# Designing a minibinder against ribosomal protein uL11

An arginine sits on a strand at one side of this binding site, offering both a positive charge and a long flank to pack against. It belongs to the target, large ribosomal subunit protein uL11 from the TACK group of archaea. The binder is a helical miniprotein of 77 residues.

Target: MSSKVKTFQFLVEGGKASAGPPIGPSLGPLGINVLEVVKKINELTKDFSGMRVPVKVTVDTDRKTFDVEVGMPTTAALVIRELKAEKGSGQSGREYIGSIPFEAVVKIAALKKNDIGAKTLKSAVKCVVGTCQSMGVKIDGKTPKEILAEIESGIYDEILNKYENSGDKA

Starting binder: DYYSFLSEEFFEKLEKEFEEVFKKAKTKDELFKAVEKLEDTFLDIGQKVKSEKEIKLLQKKLDEFIKKFTREFVERN

This is the structural model for those sequences.
């Protein structure tokens, strides 16, 4: 480990990081611009308002530069957010909380792809479908098992290719 | 010292506390409010830790708790 590179971990509410503790006291002594770090954190976490997001700040103490890596909320938390956003759905049943659109599953998978360690968006989507199964959440009114079968059949490949080529869009 | 702070026993006690919170949830809105309370509790715990390993453990446990309590909500209601 180089003594010139220091790494810090924080947990923040998305879009609401501040220069107060713990961020200010952790980074201030290193001589970098804490307000710029906070601004960058808030830019990168803006889409996670109301959610708790891990943040890694890497500081090069010689160059007085920093890099911010933003982790993602948990997959279950992202599914809950999509359930909250669902309107007028009568998709809930005795075994299910409700239903989210397949597009929401793809959006979550794109966000979590690196955390999941998936090499393809399709593989990440299967993981999110598994989380929906664990939570009792339907997808487009279908069970996660039905959706998994459809994914494996290739029905969704065109949609998934579109998202993968356009990068991570919220 | 602080390693015993995030022990298996710590999370078991936290889980039992939140079992009572989630049992009171009878509607989807009440479920979502209980999830928010759980998330806020994990945020507060996260302010007391700084290592990447501790943050990852908190995120893992939060994910597990949300999955557990939402499944139990469905089974109960």
């Amino acid at each position: 480990m180089s003594s010139k590179v220091k790494t810090f971990q924080f947990l923040v509410e998305g879009g609401k990081a501040s220069a107060g503790p713990p961020i200010g006291p952790s980074l201030g002594p290193l001589g970098i611009n804490v307000l710029e770090v906070v601004k960058k954190i808030n830019e990168l976490t803006k889409d996670f308002s109301g959610m708790r997001v891990p943040v890694k700040v890497t500081v090069d103490t010689d160059r007085k530069t920093f890099d911010v890596e933003v982790g993602m909320p948990t997959t279950a938390a992202l599914v809950i957010r999509e359930l909250k956003a669902e309107k007028g759905s009568g998709q809930s049943g005795r075994e299910y909380i409700g239903s989210i659109p397949f597009e929401a599953v793809v959006k979550i998978a794109a966000l979590k792809k690196n955390d999941i360690g998936a090499k393809t968006l399709k593989s990440a989507v299967k993981c999110v479908v598994g989380t929906c199964q664990s939570m009792g959440v339907k997808i487009d009114g279908k069970t996660p098992k039905e959706i998994l079968a459809e994914i494996e059949s290739g029905i969704y490949d065109e949609i998934l290719n579109k998202y993968e080529n356009s990068g991570d869009k919220a | 010292d602080y390693y015993s702070f995030l022990s298996e026993e710590f999370f078991e006690k936290l889980e039992k506390e939140f079992e009572e919170v989630f049992k009171k949830a009878k509607t989807k809105d009440e479920l979502f409010k209980a999830v928010e309370k759980l998330e806020d509790t994990f945020l507060d715990i996260g302010q007391k830790v700084k290592s990447e390993k501790e943050i990852k453990l908190l995120q893992k446990k939060l994910d597990e708790f949300i999955k557990k309590f939402t499944r139990e909500f469905v089974e109960r209601n």

Every structure and outcome here is computed, and none is measured in an experiment. Each mutant is made from the best design so far and compared with it.

In the starting model, binder helix 2 runs past target I97, I80, K84 and the arginine, R52. Binder helix 3 crosses target P54, the stretch from M72 to A77, and a patch around M135.

## Helix 3 and the binder's outskirts

Suppose D63K is introduced into binder helix 3. What happens to binding?

Result: It is predicted to weaken sharply. Binder D63 packs against target T74 and hydrogen bonds to the backbone of A76, whereas lysine only grazes T74. Target A76 lies near the start of a helix, where exposed backbone NH groups welcome a carboxylate. Lysine cannot accept such a bond, which probably explains the loss.

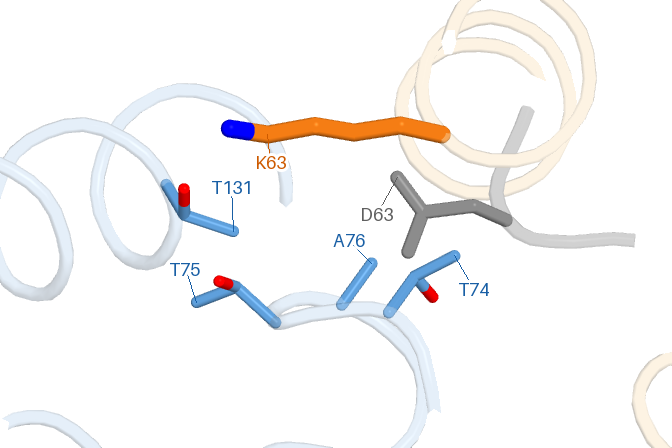
D63K is shown with target T74, T75, A76 and T131, with the old side chain gray, the new one orange and target residues blue, as in all the close-ups. In every panel, a dashed line is a polar contact in that particular model; the discussion ignores those that don't recur across predictions.

In which direction does F10L, in binder helix 1, shift affinity?

Result: Neither; predicted affinity stays about the same. Neither phenylalanine nor leucine makes steady contact with the target, so the smaller hydrophobic side chain has little to alter there. Elsewhere, binder Q47 settles against target P22, without evident benefit.

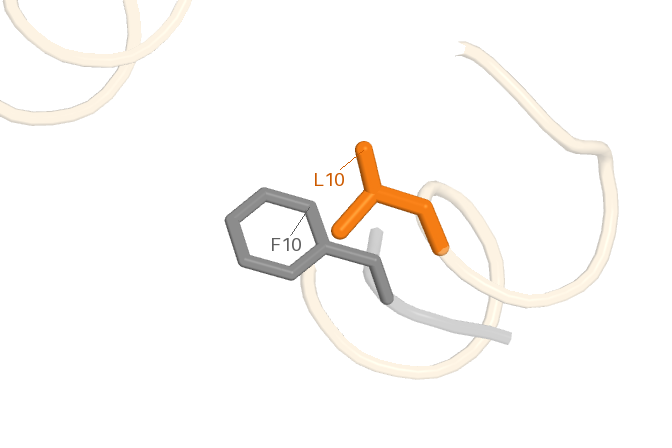
F10L is shown alone, with no target residue close enough to draw.

Could K50E, in a binder loop, boost binding?

Result: No, computed binding stays level. The lysine only brushes target Q9 and S26, and the glutamate has no lasting partner. Reversing the charge probably matters little because the residue is so loosely engaged.

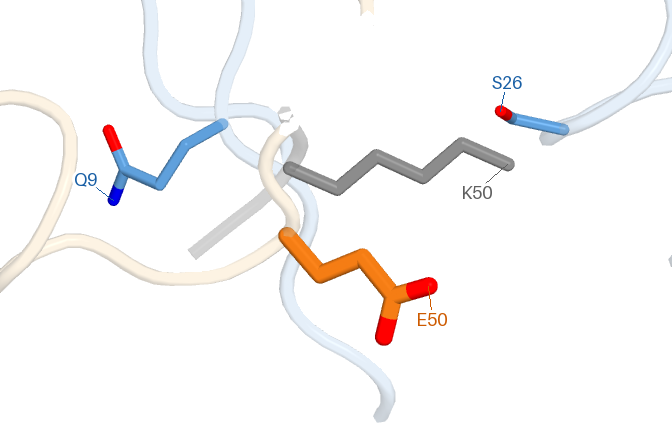
K50E is shown with target Q9 and S26.

Suppose T70V is made in binder helix 3. How does binding respond?

Result: The model predicts little change. Binder T70 rests on target I97 and M135, while valine, similar in shape but without the hydroxyl, keeps only M135. Target I97 also loses binder L31 but picks up binder F73, so the hydrophobic packing seems merely redistributed.

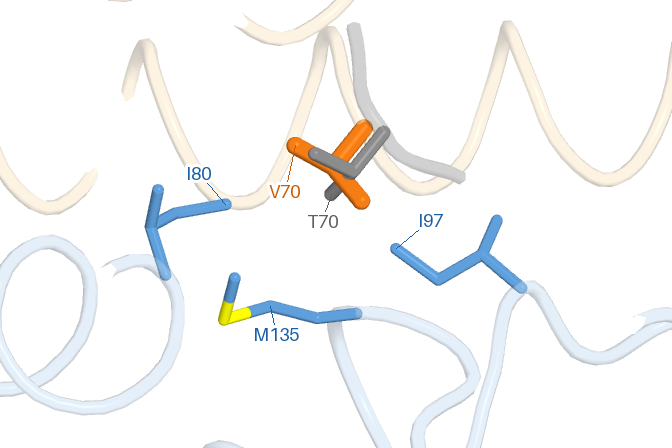
T70V is shown with target I80, I97 and M135.

## Charged side chains on helices 2 and 3

Which way does E39K, in binder helix 2, move affinity?

Result: Downward; predicted affinity drops. Binder E39 lies against target R52 and forms a salt bridge with it. Lysine gives up both interactions and makes only glancing contact with target A77, presumably because its positive charge is unwelcome beside the arginine.

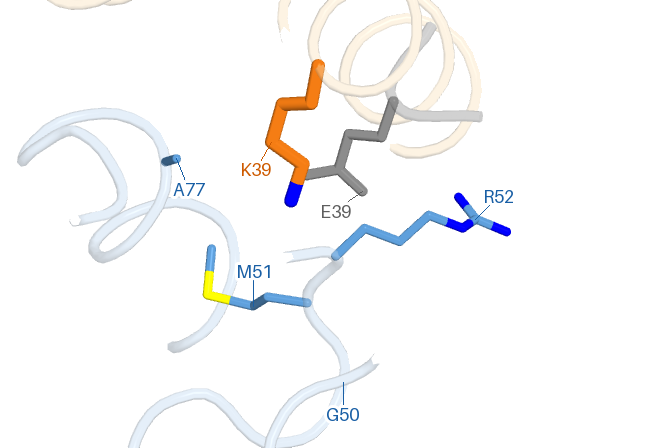
E39K is shown with target G50, M51, R52 and A77.

Could R71S, in binder helix 3, strengthen binding?

Result: No, binding is expected to hold steady. Binder R71 hydrogen bonds to the backbone of target Q133 and S134, while the short serine just skims S134 and M135. Those bonds may be worth little when water can replace them. New packing of binder F32 on target I97 and binder Q47 on target P22 may also compensate.

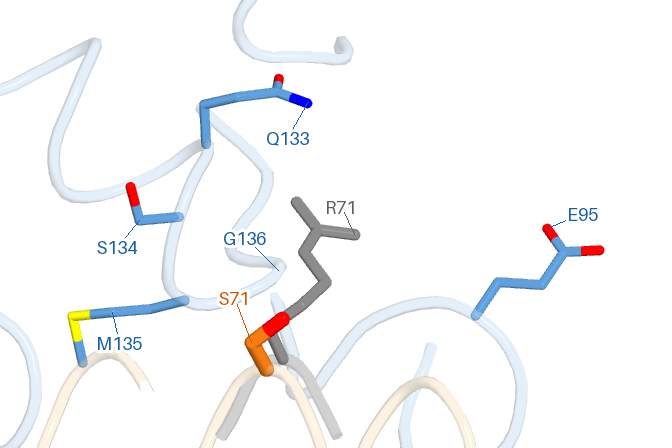
R71S is shown with target E95, Q133, S134, M135 and G136.

## The middle of the interface

Suppose Q59N/I66W is introduced into binder helix 3. What becomes of binding?

Result: It is predicted to fall steeply. Before the change, binder Q59 packs on target P54 and T74 and hydrogen bonds to the M72 backbone, while binder I66 sits on target A76 and A77. The mutant cannot be placed on the target with confidence, so its contacts are unknown. Tryptophan may be too bulky, or asparagine too short, but this pair cannot separate the two possibilities.

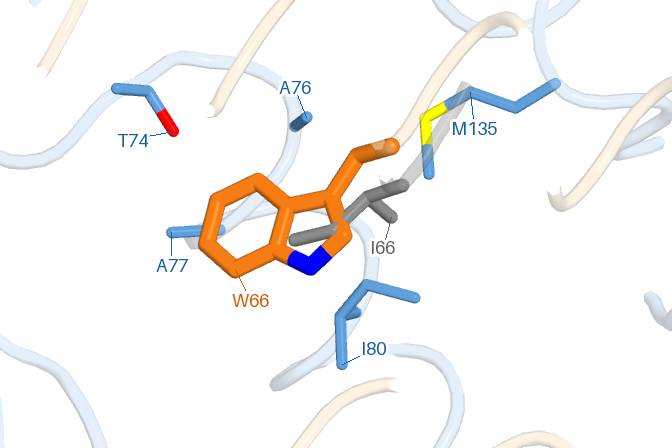
The I66W substitution is shown with target T74, A76, A77, I80 and M135.

In which direction does E39K/D63S shift affinity?

Result: Far downward, according to the model. Binder K39 again loses target R52, only brushing M51 and A77. Binder S63 still packs on target T74 but lacks the bond to the A76 backbone, and the salt bridge from binder E36 to target K84 also disappears. The drop exceeds that of E39K alone, suggesting that serine is a poor stand-in for the aspartate.

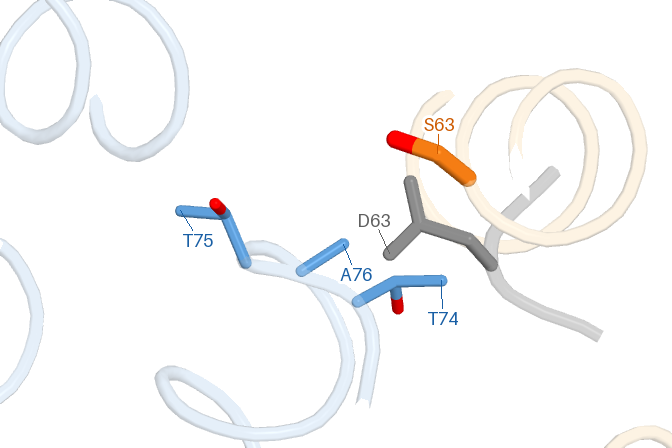
The D63S substitution is shown with target T74, T75 and A76.

Could F42H/D63S boost binding?

Result: No, it greatly reduces predicted binding. Binder F42, in helix 2, hardly reaches target L11, whereas histidine packs on target T74. Binder S63 now only grazes T74 and again lacks the A76 bond, while binder R71 gains a bond to the target E95 backbone. Blame cannot be assigned to either substitution alone, though the result fits the other mutants lacking D63.

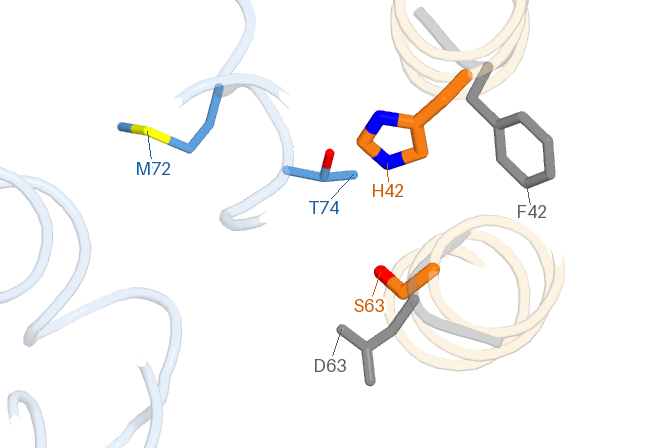
F42H/D63S is shown with target M72 and T74, with the old binder laid onto the new pose.

## Along helix 2 and across to target P54

Suppose Q47N is made in binder helix 2. What happens to binding?

Result: It is predicted to improve. Glutamine makes only fleeting contact with target L11 and P22, while asparagine, one methylene shorter, packs on P22. The shorter amide may sit more neatly against the proline ring. However, Q47 reaches P22 in some earlier mutants without benefit, so that contact is an incomplete explanation. Q47N is carried forward into the best design so far.

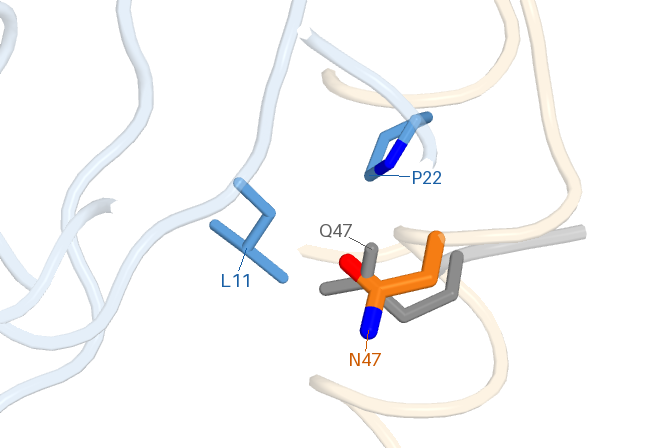
Q47N is shown with target L11 and P22.

Which way does Q59Y, in binder helix 3, move affinity?

Result: Downward; computed affinity falls. Tyrosine keeps glutamine's packing on target P54 and T74, adds L11, and hydrogen bonds to the backbone of R52 instead of M72. Meanwhile, binder I66 loses target A77. The rigid ring may disturb the seating of helix 3, at a cost its new contacts do not repay.

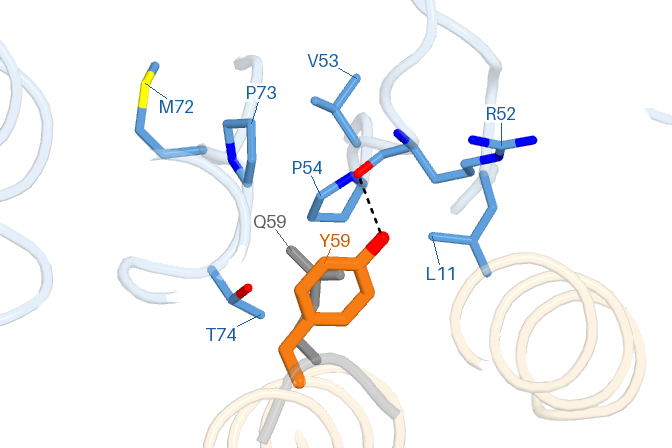
Q59Y is shown with target L11, R52, V53, P54, M72, P73 and T74.

Could F32P, in binder helix 2, strengthen binding?

Result: No, the prediction is weaker binding. Binder F32 covers target I80, L83 and K84, but proline reaches only K84. Target I97 also exchanges binder K28 for binder F73. Proline removes a broad hydrophobic surface and tends to distort helices, and either effect could contribute.

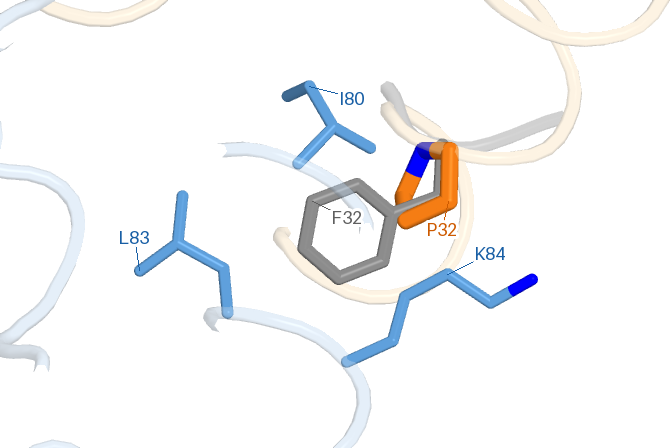
F32P is shown with target I80, L83 and K84.

Suppose Q59M is introduced into binder helix 3. How does binding respond?

Result: It is expected to improve. Methionine gives up glutamine's contact with target T74 and its bond to the M72 backbone, and packs on target P54 and P73. A flexible, nonpolar chain plausibly fits between these prolines better than an amide or a bulky tyrosine. Elsewhere, binder E39 trades its salt bridge with target R52 for a backbone hydrogen bond, and binder L43 loses target L11. Q59M joins Q47N in the best design so far.

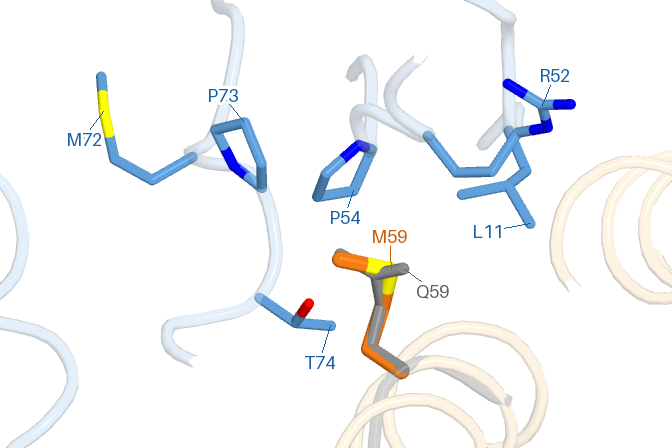
Q59M is shown with target L11, R52, P54, M72, P73 and T74.

## Around target L11, R52 and M135

In which direction does L43M, in binder helix 2, shift affinity?

Result: Neither; modelled affinity is about unchanged. Leucine packs on target V12 and R52, and methionine extends this to L11 and E13. Among other shifts, binder E39 regains its salt bridge, binder N47 bonds to the target L11 backbone, and binder L31 leaves target I97. The added contacts bring no clear gain, so leucine stays.

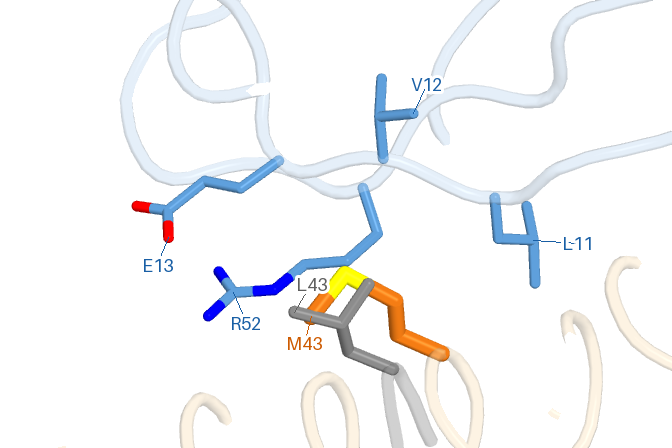
L43M is shown with target L11, V12, E13 and R52.

Could L43E/K67I boost binding?

Result: Yes, predicted binding rises. Binder E43 gives up leucine's contact with target V12 but still packs on R52 and adds a salt bridge to it, despite lying near the like charge of target E13. In helix 3, binder I67 touches the same target residues as lysine did: T131, S134 and M135. The charge pair may help, as may a nonpolar side chain beside the methionine, but neither substitution is tested alone. Both are carried forward.

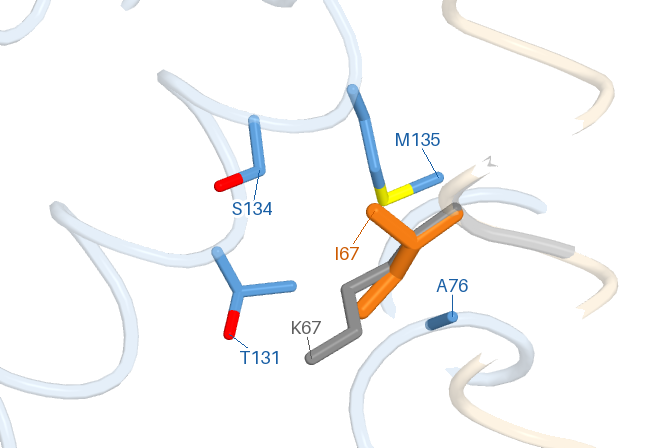
The K67I substitution is shown with target A76, T131, S134 and M135.

Suppose F42M is made in binder helix 2. What happens to binding?

Result: The model suggests hardly any change. Phenylalanine and methionine both make only marginal contact with target L11, so exchanging these hydrophobic side chains leaves the interface much as it is. Phenylalanine stays.

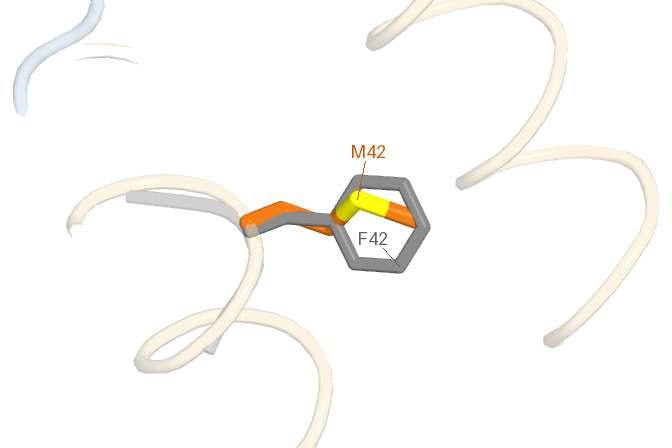
F42M is shown alone, with no target residue near enough to draw.

## What this target wants from a binder

The best design overall carries L43E/Q47N/Q59M/K67I. It is predicted to bind far better than the starting binder, and its interface is modelled with confidence.

Final binder: DYYSFLSEEFFEKLEKEFEEVFKKAKTKDELFKAVEKLEDTFEDIGNKVKSEKEIKLLMKKLDEFIIKFTREFVERN

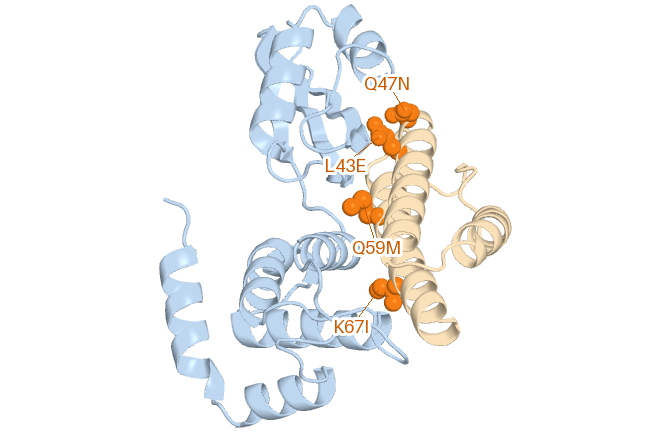
The whole final complex is shown with the target pale blue, the binder pale orange and the side chains that differ from the start as orange spheres.

The predictions favor aspartate at binder position 63, where it meets target T74 and the A76 backbone. They also favor acidic side chains around target R52, supplied by binder E39, D40 and E43, although the evidence for E43 is shared with I67. Asparagine suits binder position 47, beside target P22.

Nonpolar packing carries much of the remaining modelled interface. The favored design has binder F32 over target I80 and L83, flexible M59 against target P54 and P73, I66 on target A76 and A77, and I67 beside target M135. Binder positions 10, 50, 70 and 71 tolerate the substitutions tried, as do 42 and 43 when changed to methionine.

The predictions argue against lysine at binder positions 39 or 63, proline at 32 and tyrosine at 59. Serine at 63 and the Q59N/I66W pair are also disfavored, on evidence from double mutants only. Additional contacts do not by themselves raise predicted affinity; shape and charge appear to count for more.